The target is a CN hydrolase domain-containing protein from Pentapetalae, possibly a single domain of it.

Target sequence: MAGAHSVRVAVAQMTSINDLAANFATCSRLVKEAASAGAKLLCFPENFSYVGDKDADNIKIAEPLDGPIMQGYCSLARESSMWLSLGGFQEKGSDDARLCNTHVLLDDAGNIRSTYRKIHL

Starting nanobody, numbered sequentially: EVQLVESGGGLVQAGGSLGLSCSASGLTISKHFVGWYRQAPGKQREFVARILFEDFAVYADTVKGRFTISRDNAKNTVYLQMNSLKPEDTAVYYCSSLRTAKDDYWGQGTLVTVSS

Computed backbone of the complex, before any changes:
């Protein structure tokens, strides 16, 4: 029973597509909706920013965590005063042929507070 | 055929200002991440500024507060206003457009030279 806790958390339901700009627009709308509903944290799913038709597409659009795609999500967090859990960002790996699947937590000032890079087995 | 054509480059004194334009054809800029990169001689191409959605713009730390990216969707044109220019801003500036892995387009570049 969710009784005495005052933590407002929302979970984004979205279907990401092979279109970076459209996915960002969807995420922006969901952030605004969550903020209007009084949420303090919004959780996005895996591949929230892009889903390529094939794995090579994901590698090709991958950026480092200080790149412009992540800067955009940092700006969303700051402008909405919302913590964002980004379920799996397509982070550029140690060489151009590799991709990290990276969970990123953004605070409500737009700072990266933690990251978790998922590894192979 | 997609084309991105930059204009407005030239020679300017340090502390001065310069405006760049990028005219797009064969794509609709409001549906793309659109922006600017630059490459100085002997260096890697680096990010300058990008519009992600409506008024969301992101900037490289080296240009924040001095450069402003904007666009005119009716003219299908992206702009970069560069103020307080420094010699280290000297580079070829490239317009870029990104939507999908297959829709990653670049202009031919326009040279900006900032003299001391």

All structures and binding outcomes here were predicted by computation; none was measured experimentally.

## Design 1: A101→M

In the binder's CDR3, A101 lay against target D57 and K60, and its backbone hydrogen-bonded to target Y50 and K60. With methionine there, predicted affinity fell sharply. No reliable binding pose emerged, suggesting too little room for a long side chain.

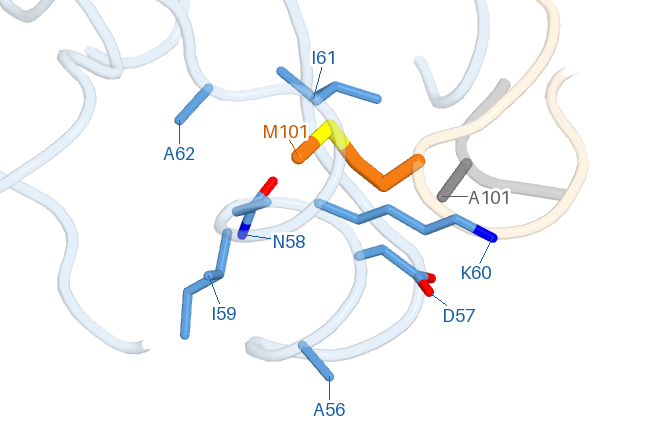
A101→M overlaid on the parent's pose near target D57, K60 and I61, with the old side chain gray, the new one orange and target residues blue. The close-ups each come from a single predicted structure, whose polar contacts are dashed; a bond that most other predictions lack is treated as absent in the text.

## Design 2: F56→V, D104→F

F56 in CDR2 touched target F24, S75, L76 and E79, while D104 in CDR3 made no consistent contact. Predicted affinity rose greatly, and this design became the parent. V56 retained only F24, and F104 had no lasting partner. The contacts do not explain the gain, and neither mutation can be credited alone.

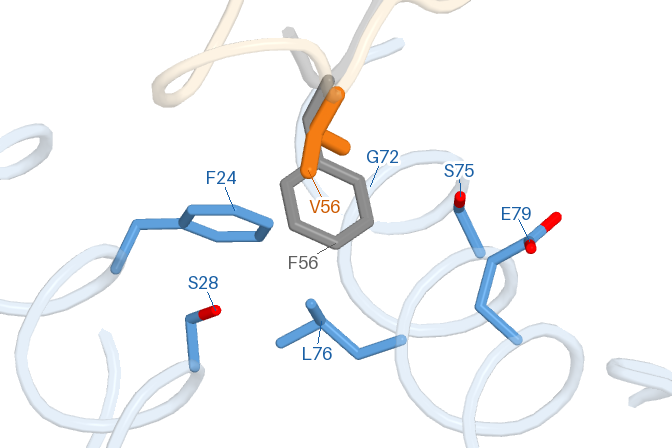
F56→V beside target F24, S75, L76 and E79.

## Design 3: R99→G

R99 in CDR3 rested on target D19, formed a salt bridge with it, and shared a backbone hydrogen bond with target L20. Glycine was strongly disfavored by the calculation. The complex could not be modelled confidently, probably because glycine removed the packing and loosened the loop.

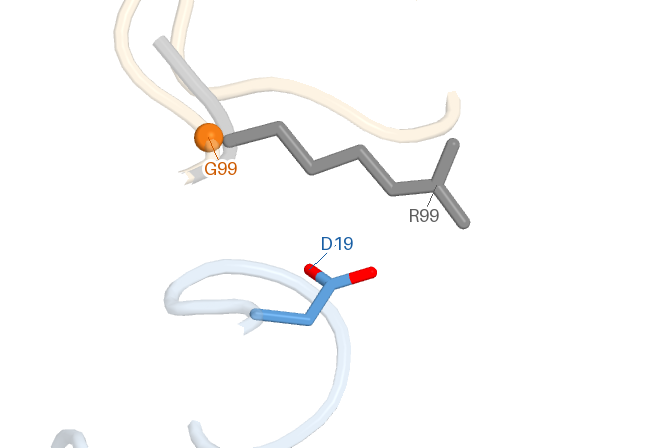
R99→G beside target D19.

## Design 4: F33→L, R99→D

F33 in CDR1 covered target L20, A21 and F24, and R99 paired with target D19. Predicted affinity was far lower, with no dependable pose. Leucine offers less hydrophobic surface, and aspartate would put like charges together, so either could have been responsible.

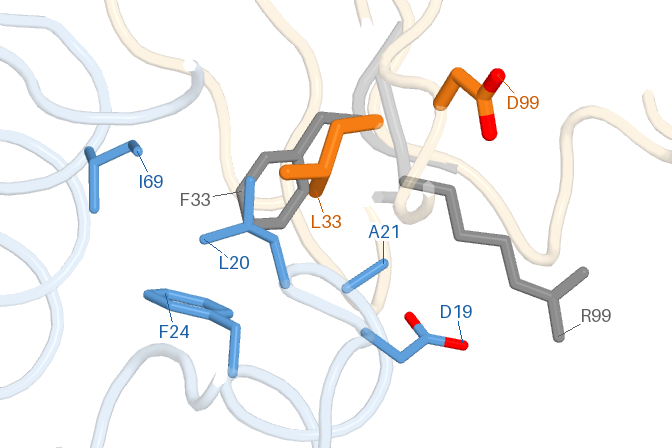
F33→L and R99→D overlaid on the parent's pose near target D19, L20, A21 and F24.

## Design 5: R50→Y, A101→S

The binder's R50, in CDR2, formed a salt bridge with target E63 and touched P68; A101 sat against target D57 and K60. The pair was expected to hurt badly.

The tyrosine kept P68 but lost the salt bridge, while S101 added hydrogen bonds to target Y50 and D57. Elsewhere, binder F47 gained target G67 and T100 gained D19, but F53 left target S28 and V56 left F24. The new bonds apparently could not offset the losses.

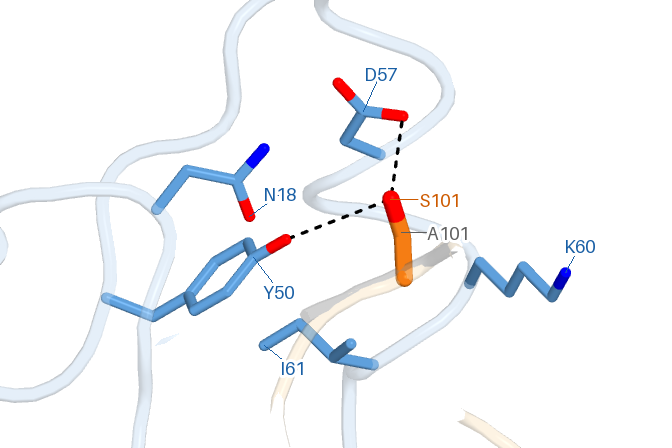
A101→S among target Y50, D57 and K60.

## Design 6: H32→W, L98→F

H32 in CDR1 only grazed target A21, and L98 in CDR3 packed against target L20. Predicted affinity dropped steeply, and the binder had no convincing placement. Either larger ring may have crowded this stretch of target helix.

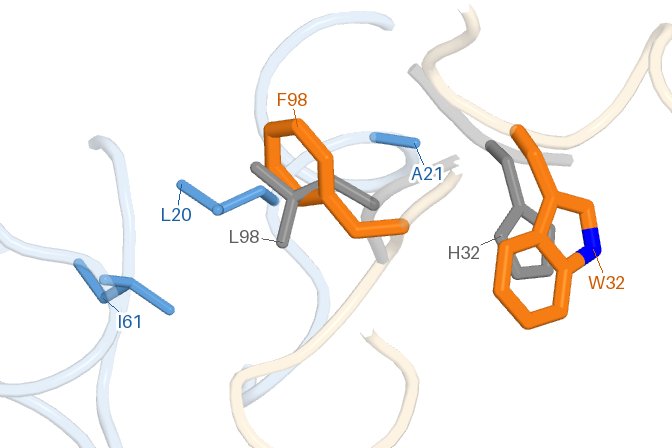
L98→F and H32→W near target L20, A21 and I61.

## Design 7: L98→G, A101→I

These mutations changed the CDR3 residues touching target L20 (L98) and target D57 and K60 (A101). The calculation heavily disfavored the combination and settled on no reliable pose. Glycine removed a hydrophobic contact and isoleucine added bulk in a seemingly tight spot; both were plausible causes.

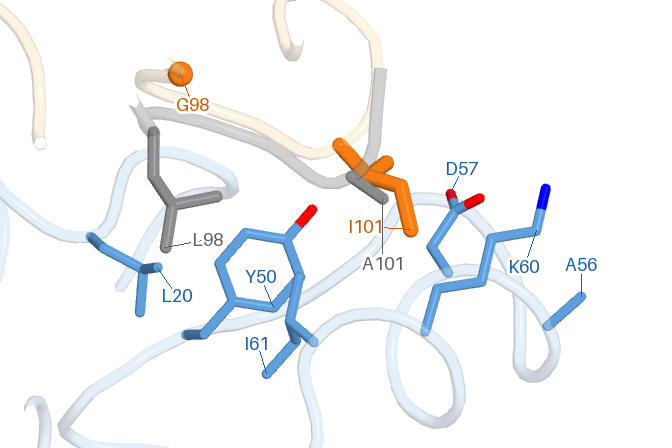
A101→I and L98→G near target L20, Y50, D57 and K60.

## Design 8: R50→I, L52→I

In CDR2, R50 met target E63 and P68, and L52 leaned on target F24. Predicted affinity was much lower. The isoleucines still touched P68 and F24 respectively, but the salt bridge disappeared and binder V56 lost F24. As in design 5, the missing charge pair was a likely contributor.

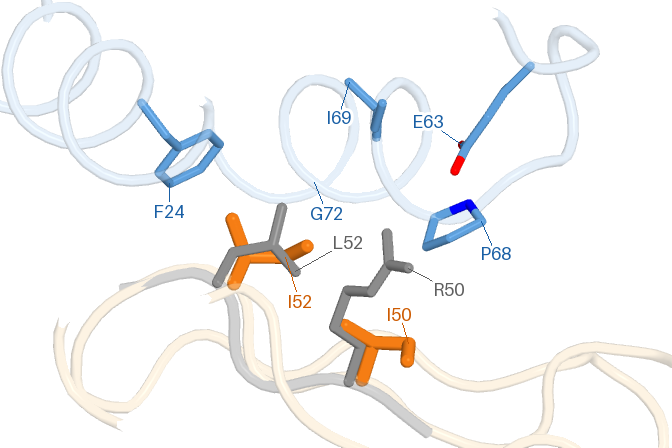
L52→I and R50→I near target F24, E63 and P68.

## Design 9: V56→W

The parent's V56 touched only target F24. Tryptophan lowered predicted affinity, even though it reached target S75, L76 and E79 as phenylalanine had, and hydrogen-bonded to S75. More contacts did not make a better design; a large ring may fit this site awkwardly.

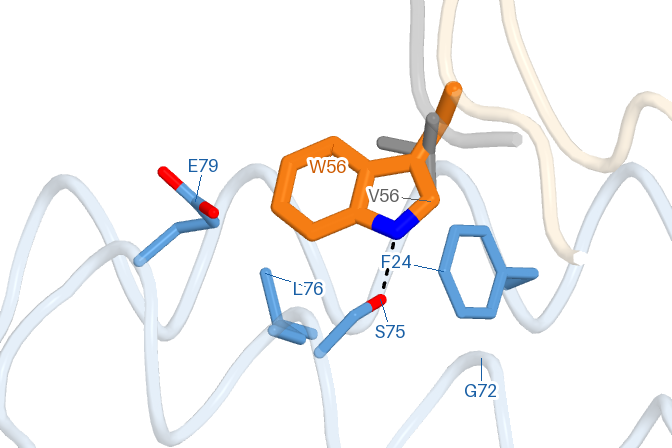
V56→W beside target F24, S75, L76 and E79.

## Design 10: H32→Y, F53→Y

H32 brushed target A21, while F53 in CDR2 lay along target F24, A25 and S28. The two tyrosines were expected to help, and both were carried into the new parent. Each kept its predecessor's contacts, leaving the gain unexplained and its source uncertain.

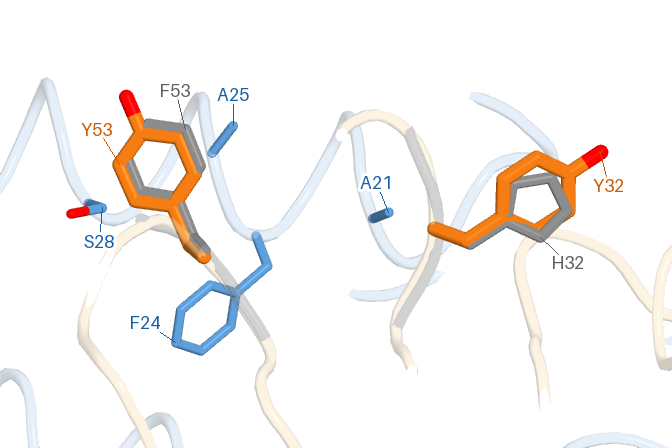
F53→Y and H32→Y along target A21, F24, A25 and S28.

## Design 11: R50→I, V58→Y

R50 supplied the salt bridge to target E63, and its CDR2 neighbor V58 touched target P68 and Q71. Predicted affinity fell a long way, and no trustworthy pose remained. The charge pair was removed again, and tyrosine may also have been too large against the target helix.

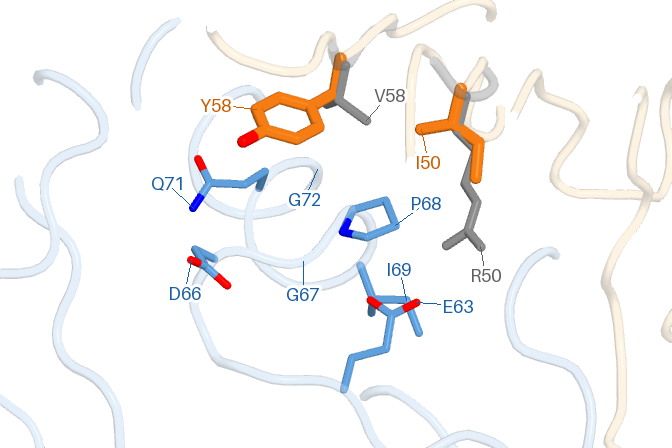
V58→Y and R50→I near target E63, P68 and Q71.

## Design 12: Y32→L, V58→T

Y32 made glancing contact with target A21, and V58 rested on target P68 and Q71. This design was strongly disfavored by the calculation.

L32 still skimmed A21, but T58 lost P68. Binder Y59 gained a backbone hydrogen bond to target Q71, and T100 picked up target N18. Threonine's hydroxyl may suit the nonpolar proline ring less than valine's methyl, though losing Y32 could also have mattered.

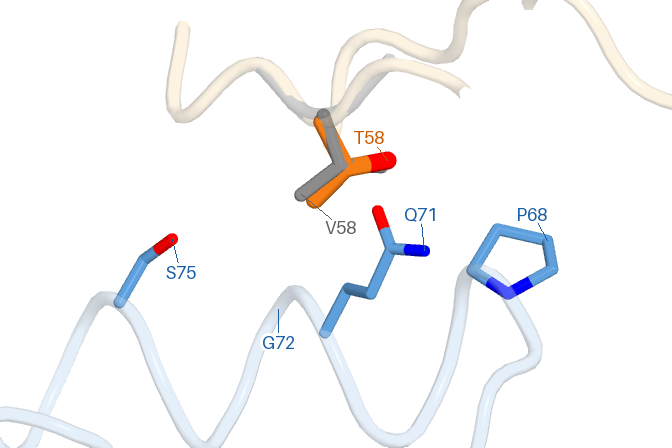
V58→T beside target P68 and Q71.

## Design 13: F33→L, V58→I

F33 spanned target L20, A21 and F24, while V58 met target P68 and Q71. The mutations were expected to hurt considerably.

I58 added target G72 and T100 gained target N18, but both L33 and V56 lost touch with target F24. Poorer coverage of that aromatic ring was a plausible cost, although neither mutation was tested alone.

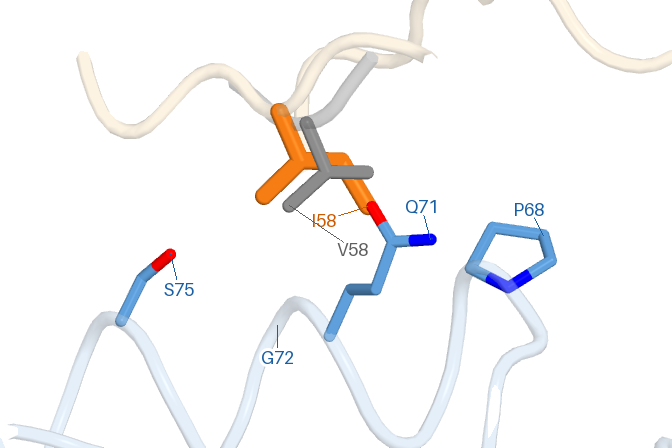
V58→I beside target P68, Q71 and G72.

## Design 14: T100→S

T100 in CDR3 had only faint contact with target N18, D19, Y50 and I61. Predicted affinity rose with serine, making this the parent.

S100 packed against target N18 and Y50, perhaps because dropping a methyl group let the loop settle closer. Binder R99 lost its salt bridge to target D19 but kept its packing and backbone bond, suggesting that the bridge itself was dispensable.

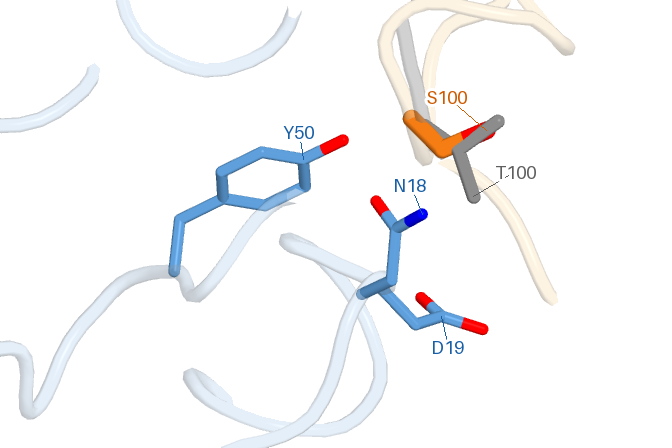
T100→S among target N18, D19 and Y50.

## Design 15: L52→W

L52 contacted target F24. With tryptophan in its place, predicted affinity was far lower. The ring kept F24 and added target P68 and G72, but wedging that bulk between the helices may have strained the surrounding fit.

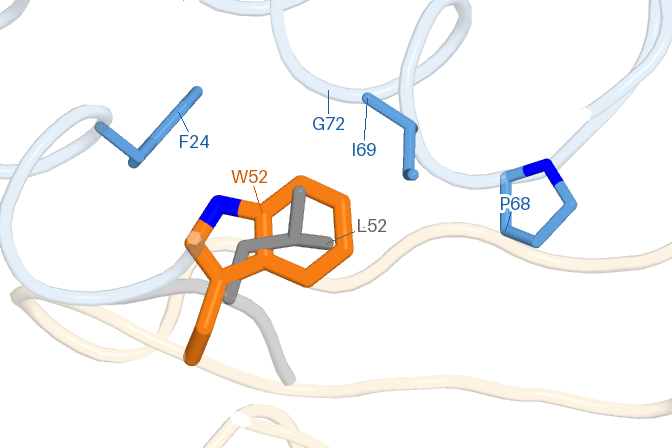
L52→W among target F24, P68 and G72.

## Design 16: L52→K, Y53→A

Both CDR2 residues touched target F24, and Y53 also covered target A25 and S28. Predicted affinity plunged, and the model found no confident arrangement. Putting a charge by a hydrophobic patch and removing an aromatic ring could each have contributed.

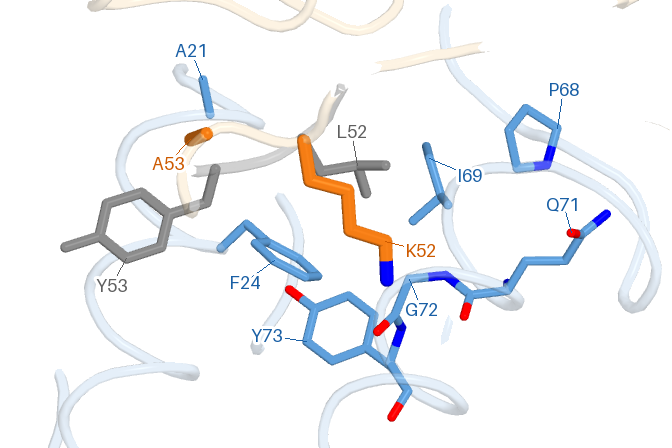
L52→K and Y53→A overlaid on the parent's pose near target F24, P68 and G72.

## Design 17: Y53→F, A101→V

Y53 lay on target F24, A25 and S28, while A101 packed on target D57 and K60 and made backbone hydrogen bonds to target Y50 and K60. The calculation disfavored this pair.

F53 kept the same partners, whereas V101 retained its packing but lost the bond to K60. Valine's branch may have displaced the backbone, though the missing tyrosine hydroxyl could share the cost.

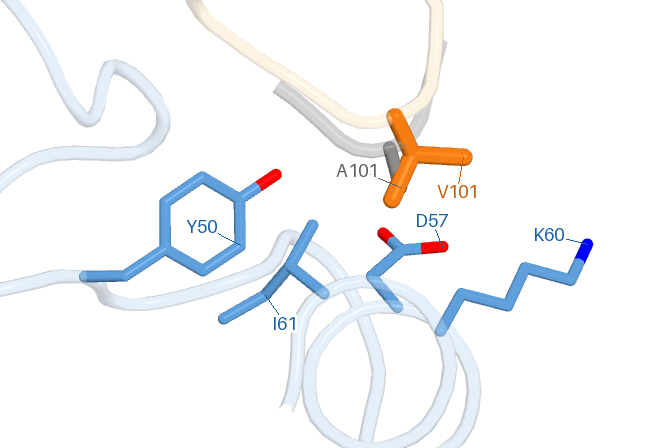
A101→V among target Y50, D57 and K60.

## The resulting nanobody

Design 14 was the best overall, carrying H32→Y, F53→Y, F56→V, T100→S and D104→F. Its interface was confidently modelled, and its predicted affinity was far higher than the starting nanobody's.

Final sequence: EVQLVESGGGLVQAGGSLGLSCSASGLTISKYFVGWYRQAPGKQREFVARILYEDVAVYADTVKGRFTISRDNAKNTVYLQMNSLKPEDTAVYYCSSLRSAKDFYWGQGTLVTVSS

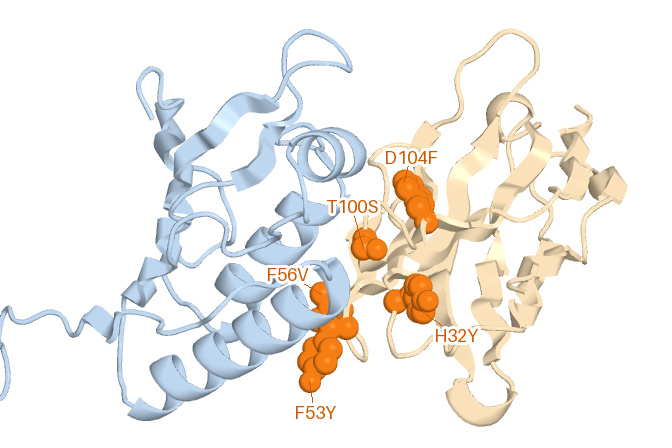
The whole final complex, with the target pale blue, the binder pale orange and side chains that differ from the start as orange spheres.

## What the predictions favor

The predictions favor hydrophobic coverage of the target helix bearing L20, A21 and F24. The binder supplied it with aromatic rings at F33 and Y53, leucines at 52 and 98, and a compact valine at 56. Target P68 was met by framework F47, V58 and R50. Every design that gave up R50 and its salt bridge to target E63 fared much worse, though each carried a second mutation.

In CDR3, the calculation favors R99 lying on target D19 with a backbone bond to L20, and small residues after it: serine at 100 against target N18 and Y50, and alanine at 101, its backbone bonded to target Y50 and K60. Binder K102 added a salt bridge to target D53, but was never varied.

The clearest changes to avoid, each disfavored on its own, are tryptophan at binder position 52 or 56, glycine at 99 and methionine at 101. On this target, predicted affinity appeared to depend more on snug fit than on additional contacts.